# Editing a minibinder against ribosomal protein bS6

This site posed a problem of mixed chemistry: a binder had to cover the exposed nonpolar side chains of a β-sheet and its adjoining loops while accommodating the acids and arginines among them. The target was small ribosomal subunit protein bS6 from Anaerolineae.

Target sequence: MRTYELTFIVATDVNEEELNGVVSQVQGWVEESSGKVVKTDHWGRRRLAYSIAEFNEGHYVSLDCELEQKALPELERNLKLAAHMLRYLLIRVGE

Starting minibinder, 87 residues: GIDIDDVDVENMDDDEMIEVAKQLLKQLKKKYKGKKLTNRIVPRFPKNGIEITKPNPTEDDILMKLRVILYRKKKEKKEKKEKKKQQ

The predicted pose of the binder on its target:
């Protein structure tokens, strides 16, 4: 079990309910992988450093998670296929 | 060059933070010219190593990590300032 920070960017063509649905779905994938979501941080709507598809902005969200390393492949598979997901980054924190 | 620990993020907007992140990426590329940027080369935030889970991150992955670092730095500074006001 290790600490990870998962930051993801949701497309801005979604409404608040759809955004919250995406966030809940990602949280659910962490928990389905026998992980724990410790903290959720909504950054808000932020400019992208470079456009992705036709979007110049995105909804940035970070999760602080506890996960087993063996759970990461399936979590990343789900993230890669997620609707409304522009980009994600999974970072291992500390030891 | 820019040292990420010395960046004054308190009053930066998104555009400024994006440009600083781009400058830091440019410095990393210059420092490690001819070498692949690995998940262990990217600068650490002040306590412990922060490691991208991909062994061969793209430049966009590294740029995103740098933005995360700057965002966290600004947020921690804001939280520290709010605590002082409540004393």
């Amino acid at each position: 079990m290790r600490t990870y920070e998962l930051t993801f960017i949701v497309a801005t063509d979604v409404n608040e309910e759809e955004l919250n649905g995406v966030v809940s779905q990602v949280q659910g994938w962490v928990e389905e992988s026998s992980g724990k979501v410790v903290k959720t941080d909504h950054w808000g709507r932020r400019r992208l450093a470079y456009s992705i598809a036709e979007f110049n902005e995105g909804h940035y969200v970070s999760l602080d998670c506890e996960l087993e390393q063996k759970a990461l492949p399936e979590l990343e598979r789900n993230l890669k296929l997620a609707a409304h997901m522009l980009r994600y980054l999974l970072i291992r924190v500390g030891e | 060059g820019i040292d990420i620990d010395d960046v004054d993020v308190e009053n930066m907007d998104d555009d400024e933070m994006i440009e600083v992140a781009k400058q830091l990426l440019k410095q990393l590329k210059k420092k490690y010219k001819g070498k692949k940027l690995t998940n262990r080369i990217v600068p650490r935030f002040p306590k412990n190593g922060i490691e991208i889970t991909k062994p061969n991150p793209t430049e966009d992955d590294i740029l995103m990590k740098l933005r995360v670092i700057l965002y966290r730095k600004k947020k921690e500074k804001k939280e520290k300032k709010e605590k002082k006001k409540q004393q």

Nothing was measured experimentally; all structures and binding effects were computational predictions.

In the starting model, binder helix 1 lay against the target segment from R46 to Y50, helix 2 crossed the sheet, and a binder loop ran alongside target L90 to G94. A script chose the edits, and each candidate was compared with its parent, the best design up to that point.

## Candidate 1: D14Y

In helix 1, D14Y was probably a neutral change for binding, according to the model. Binder D14 had formed a salt bridge with target R46, and the tyrosine rested against that arginine instead. Binder R67 also gained packing against target Y60. Aromatic rings can associate favorably with arginine, which may have offset the lost charge pair. The parent was kept.

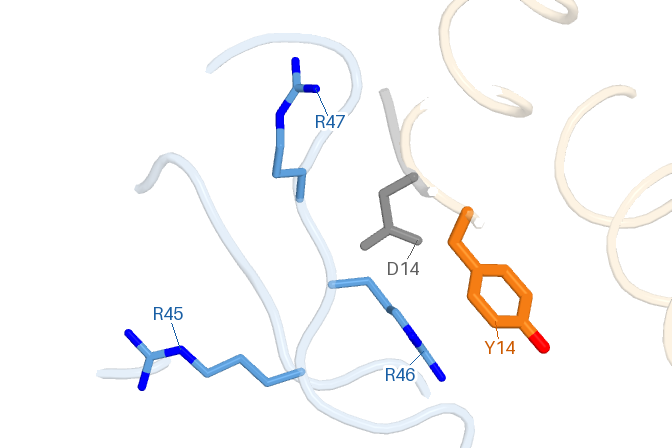
D14Y beside target R45, R46 and R47, with the old side chain in gray, the new one in orange and target residues in blue. Only one of the repeated predictions is pictured each time, with dashes for its possible hydrogen bonds; the text follows the consensus of the predictions, so the two can differ.

## Candidate 2: K22M

With K22M, affinity for the target was predicted to stay about level. Binder K22, in helix 1, had lain against target loop residues A49 and Y50, whereas methionine reached only A49. The lysine had made no salt bridge to the target, so its hydrocarbon stem was plausibly the useful part, and methionine offered something similar. The edit was not adopted.

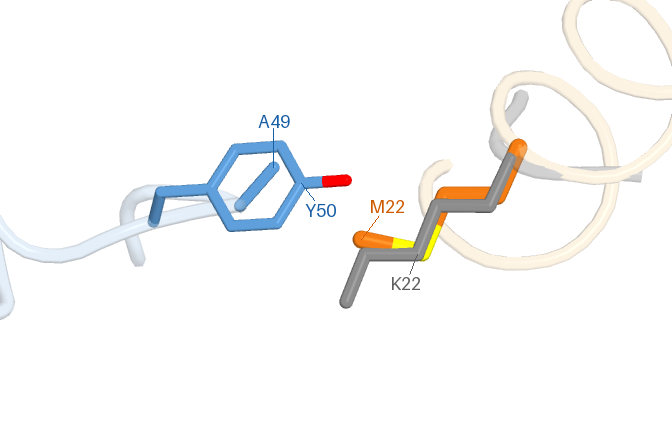
K22M shown with target A49 and Y50.

## Candidate 3: R67Y

Our model estimated that R67Y diminished binding. From helix 2, binder R67 had hydrogen-bonded to target Y60 and to the backbone of target R47. Tyrosine leaned on Y60 and bonded to target R46 instead. Binder D14 gained contacts, but along helix 2, D61 lost target L89, V68 lost target T7, and Y71 lost its hydrogen bond to target D41. The rigid ring may have unsettled the helix, and R67 stayed.

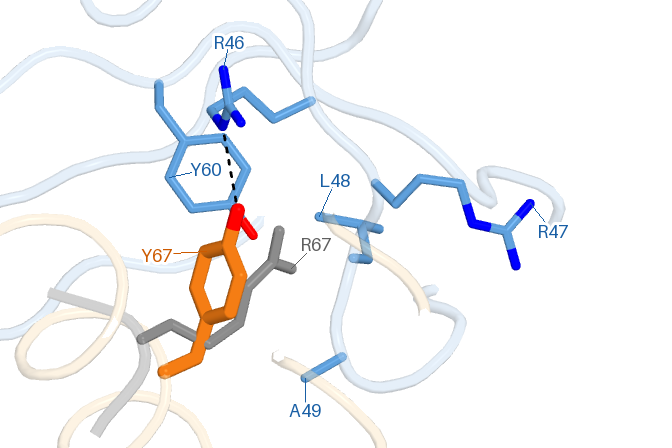
R67Y among target R46, R47 and Y60.

## Candidate 4: Y71K

For the Y71K variant, binding was expected to fall far below the parent's. Binder Y71, in helix 2, had touched target D41 and W43 and hydrogen-bonded to D41. Lysine kept only the W43 contact and, despite its charge, formed no salt bridge with D41. This patch seemed to suit a broad ring carrying a well-placed hydrogen-bonding group better than a flexible cation. The edit was dropped.

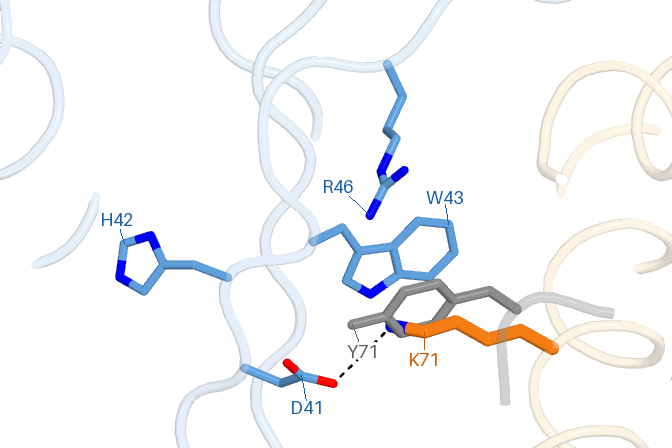
Y71K next to target D41 and W43.

## Candidate 5: T53W

The loop edit T53W left predicted binding about as it was. Binder T53 had nestled among target Y4, L72, L90 and I91. Tryptophan gave up Y4, I91 and a side-chain hydrogen bond to the L90 backbone, but reached target Q69, while binder E51 gained packing against target R92. The main-chain hydrogen bond with L90 survived, which may explain why so large a change was tolerated. The parent stood.

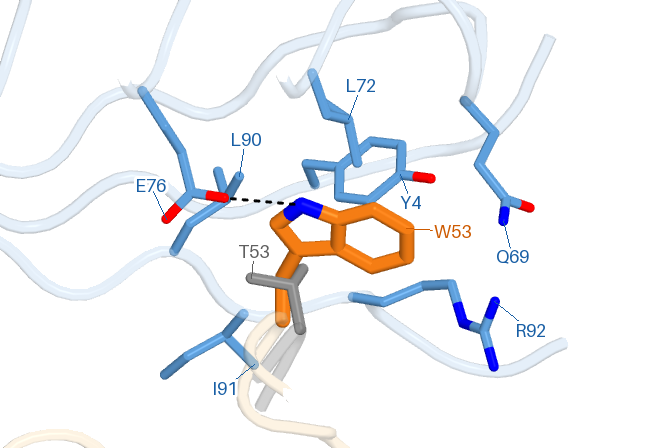
T53W with target Y4, Q69, L72, L90 and I91.

## Candidate 6: K65P

When the binder took on K65P, its modelled engagement with the target was impaired. Binder K65, in helix 2, had only grazed target L89 and I91, and proline sat more closely against both. Elsewhere, binder D60 gained target Y50 and binder I52 lost target L89. Proline lacks the amide hydrogen that a helix uses, so backbone strain probably outweighed the added contact. The edit was discarded.

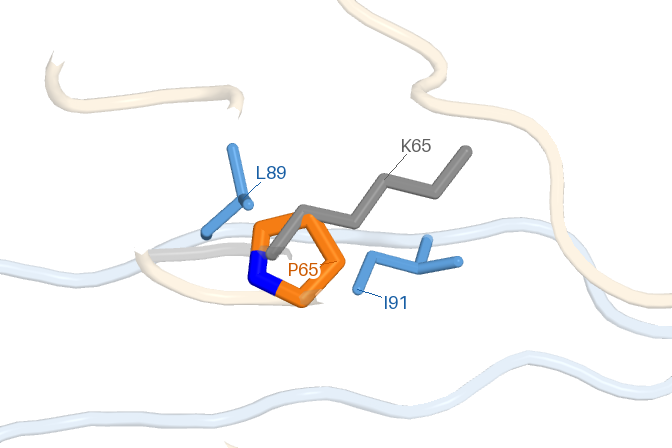
K65P facing target L89 and I91.

## Candidate 7: I50Y

In the binder loop, I50Y gave what was predicted to be a better binder. Binder I50 had contacted target I91, and tyrosine kept that contact while extending to target V93. The longer side chain presumably covered more of the nonpolar surface at the end of this target strand. I50Y was carried forward in the new parent.

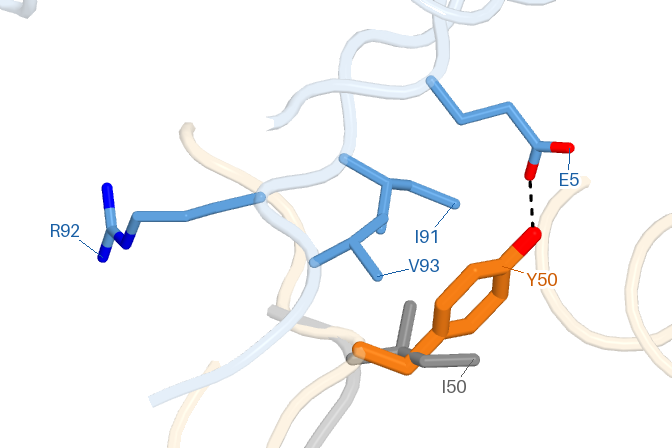
I50Y near target E5, I91, R92 and V93.

## Candidate 8: D60E

After D60E, affinity was expected to stay roughly put. In this parent, binder D60 in helix 2 rested against target R87. Glutamate held that contact and added target Y50, and a salt bridge appeared between binder R72 and target D64. These additions brought no evident benefit, perhaps because the longer acid also had more flexibility to lose. D60 was retained.

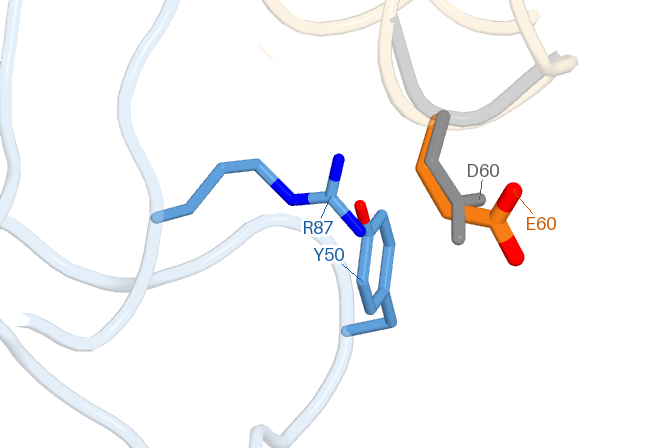
D60E alongside target Y50 and R87.

## Candidate 9: L63A

By our model's estimate, L63A reduced binding. Binder L63, in helix 2, had covered target A49 and Y50, and alanine no longer reached A49. Binder R67 also lost its hydrogen bonds to target R47 and Y60 and ended up near the positive charge of target R46. The leucine may therefore have both filled space and helped position the arginine one helical turn away. The parent was unchanged.

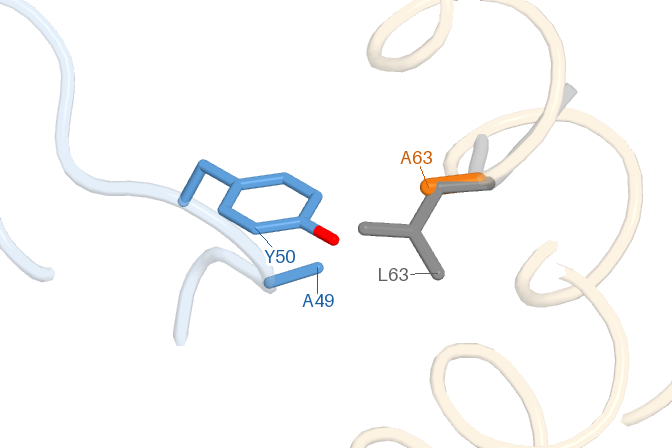
L63A opposite target A49 and Y50.

## Candidate 10: D15N

The D15N variant was expected to bind about as well as the parent. Binder D15, in helix 1, had made a salt bridge with target R47, and asparagine replaced it with a hydrogen bond to the same residue. A neutral polar partner of similar size was apparently enough here. The edit was not taken forward.

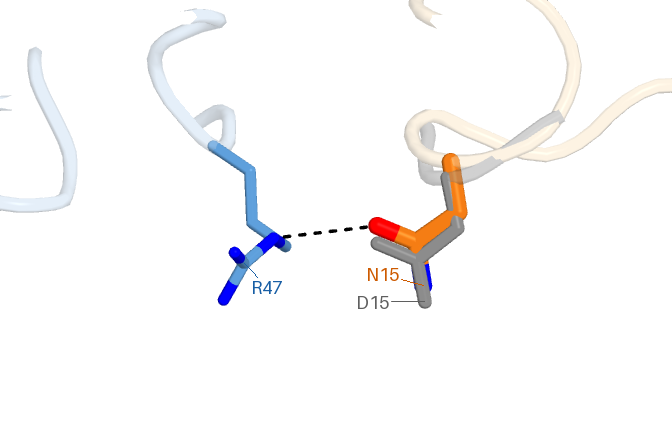
D15N beside target R47.

## Candidate 11: D61S

The helix 2 edit D61S greatly weakened predicted binding. Binder D61 had formed a salt bridge with target R87 and touched target L89. The serine variant could not be placed on the target with confidence, so its contacts could not be read. Losing an acid near R87 was a plausible cause, though an uncertain one, since the starting design had lacked that particular bridge. D61 stayed.

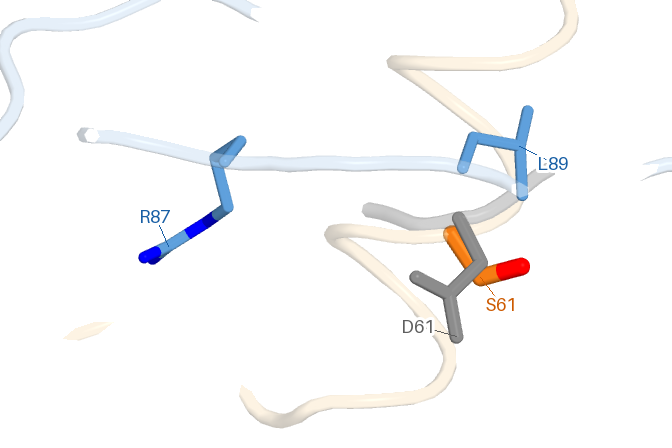
D61S shown with target R87 and L89.

## Candidate 12: D14R

Once the binder carried D14R, its engagement with the target was predicted to be severely impaired. Binder residue 14 still touched target R46, but the salt bridge became a close approach of positive charges. Binder D61 also lost its bridge to target R87, although binder R72 gained one to target D64. Because uncharged tyrosine had been tolerated here, repulsion was a likelier explanation than loss of the acid alone. The edit was dropped.

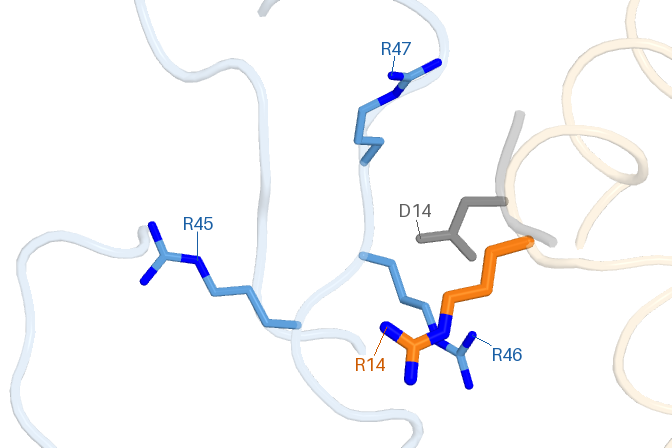
D14R near target R45, R46 and R47.

## Candidate 13: I18V

A small trim in helix 1, I18V, probably made a worse binder in the model's estimate. Binder I18 had spanned target R47 and A49, while valine, one carbon smaller, touched only A49. Nonpolar character alone seemed insufficient without the reach to meet the R47 side of this patch. The parent kept I18.

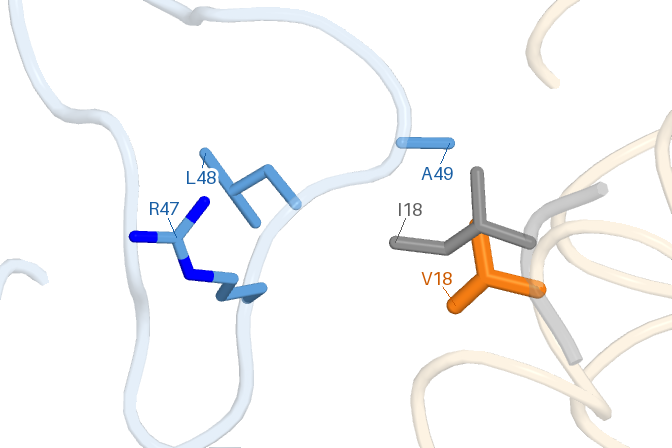
I18V against target R47, L48 and A49.

## Candidate 14: Y50F

With Y50F in the binder loop, affinity was predicted to decrease. Phenylalanine lay against target I91 and V93 just as tyrosine had, so the contacts did not explain the result. The edit removed only the hydroxyl, which suggested that this group contributed something, although no hydrogen bond from it to the target was identified. Binder Y50 was retained.

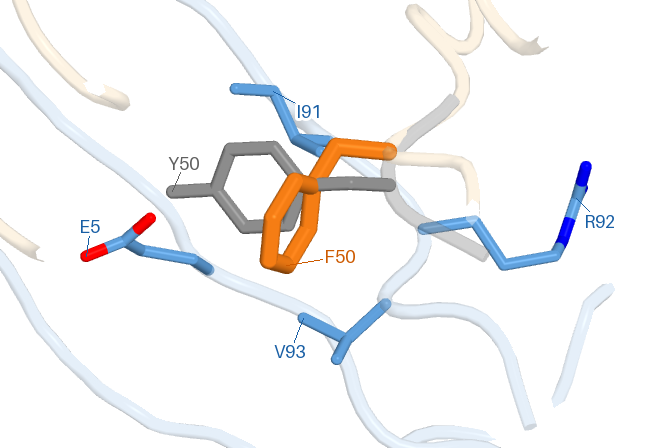
Binder edit Y50F with target E5, I91, R92 and V93.

## Candidate 15: R67Y

Our model estimated that R67Y, now made on the I50Y parent, again lowered binding. Tyrosine once more traded the hydrogen bonds to target Y60 and the R47 backbone for a bond to target R46 and ring contact with Y60. Some neighbors gained contacts, but binder Y71 lost its hydrogen bond to target D41, and binder D61 and K65 lost target L89 and I91, respectively. The recurrence supported the idea of a disturbed helix 2, and the parent stood.

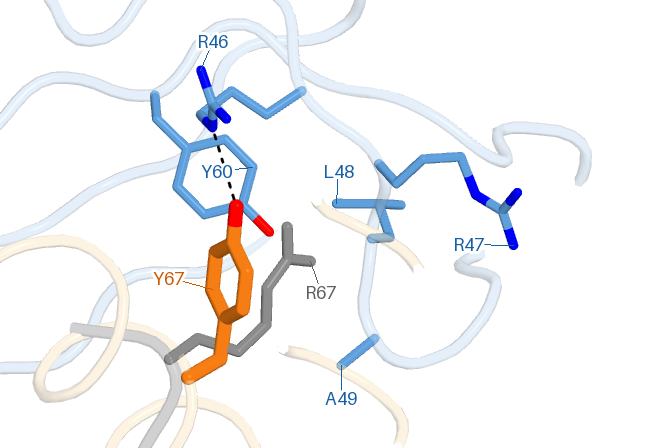
R67Y beside target R46, R47, A49 and Y60.

## Candidate 16: K65Y

For the K65Y variant, binding was expected to increase relative to the parent. Binder K65 touched target I91 in this parent, and so did the tyrosine. The differences lay nearby: binder V68 gained I91 and binder R72 bridged to target D64, while binder I52 and D61 lost contact with target L89. Unlike proline, tyrosine could offer a broad surface with the helical backbone intact, and it may have seated helix 2 better around I91. K65Y joined I50Y in the new parent.

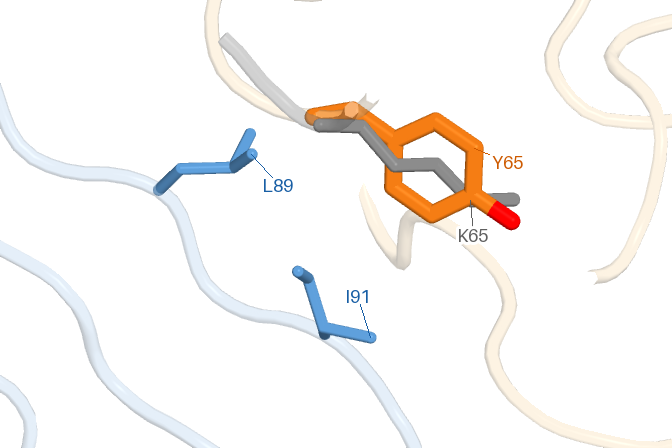
K65Y next to target L89 and I91.

## Candidate 17: R67A

The truncation R67A weakened computed binding to the target. Alanine could not make the arginine's hydrogen bonds to target Y60 and the R47 backbone, and it merely brushed target A49. Amid other shifts, binder K22 lost A49 and binder D60 lost its salt bridge to target R87. Since both a large ring and a small side chain had fared worse, arginine's long reach and hydrogen-bond donors seemed to be what mattered. R67 was kept.

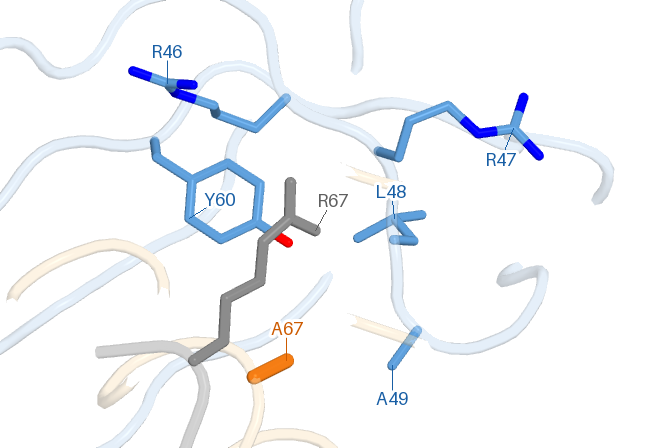
R67A with target R47, A49 and Y60.

## Candidate 18: D60E

When the parent carrying I50Y and K65Y took on D60E, its predicted engagement was roughly preserved. Here binder D60 had both touched and formed a salt bridge with target R87, and glutamate left that arginine for target Y50. The new contact may have compensated, or the neighboring binder D61 may have been partner enough for R87. The edit was not adopted.

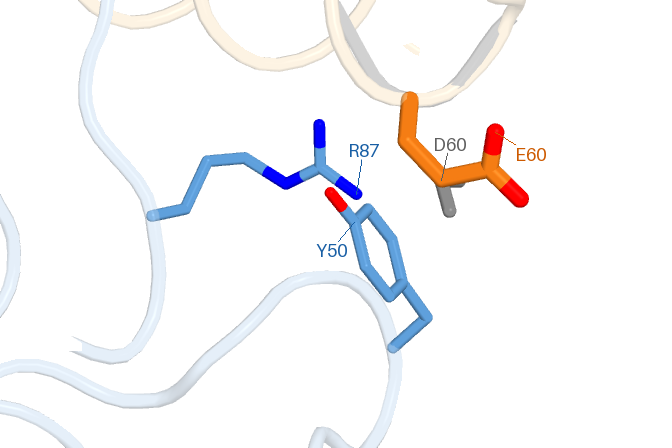
D60E near target Y50 and R87.

## The final design

The best design overall was candidate 16, carrying I50Y and K65Y. It was predicted to be a far better binder than the start, and its interface was modelled with confidence.

Final sequence: GIDIDDVDVENMDDDEMIEVAKQLLKQLKKKYKGKKLTNRIVPRFPKNGYEITKPNPTEDDILMYLRVILYRKKKEKKEKKEKKKQQ

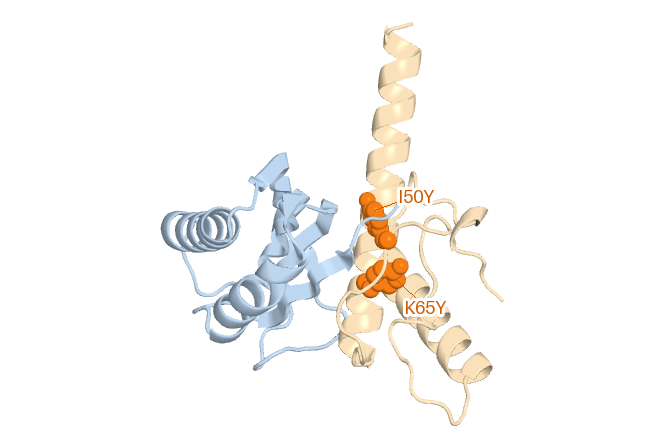
The final complex, with the target in pale blue, the binder in pale orange and the I50Y and K65Y side chains as orange spheres.

## What this target wants from a binder

The predictions favored tyrosine at binder positions 50 and 65, both against target I91, with position 50 also covering target V93. Across the sheet, they favored binder Y71 at target D41 and W43, and binder R67 hydrogen-bonded to target Y60 and the R47 backbone. Full-sized nonpolar side chains at binder I18 and L63 were preferred around target A49, as was aspartate over serine at binder position 61, near target R87.

Binder M64 and V68 on the sheet, the salt bridges of binder E51, R72 and K75, and the loop's backbone pairing also featured in the final interface, but no edit tested them directly. Binder positions 15, 22, 53 and 60 accepted the replacements tried, and position 14 accepted an acid or tyrosine.

The predictions argued against a positive charge at binder position 14 facing target R46, proline at 65 within helix 2, lysine at 71, phenylalanine in place of tyrosine at 50, tyrosine or alanine at 67, and smaller side chains at 18, 61 or 63.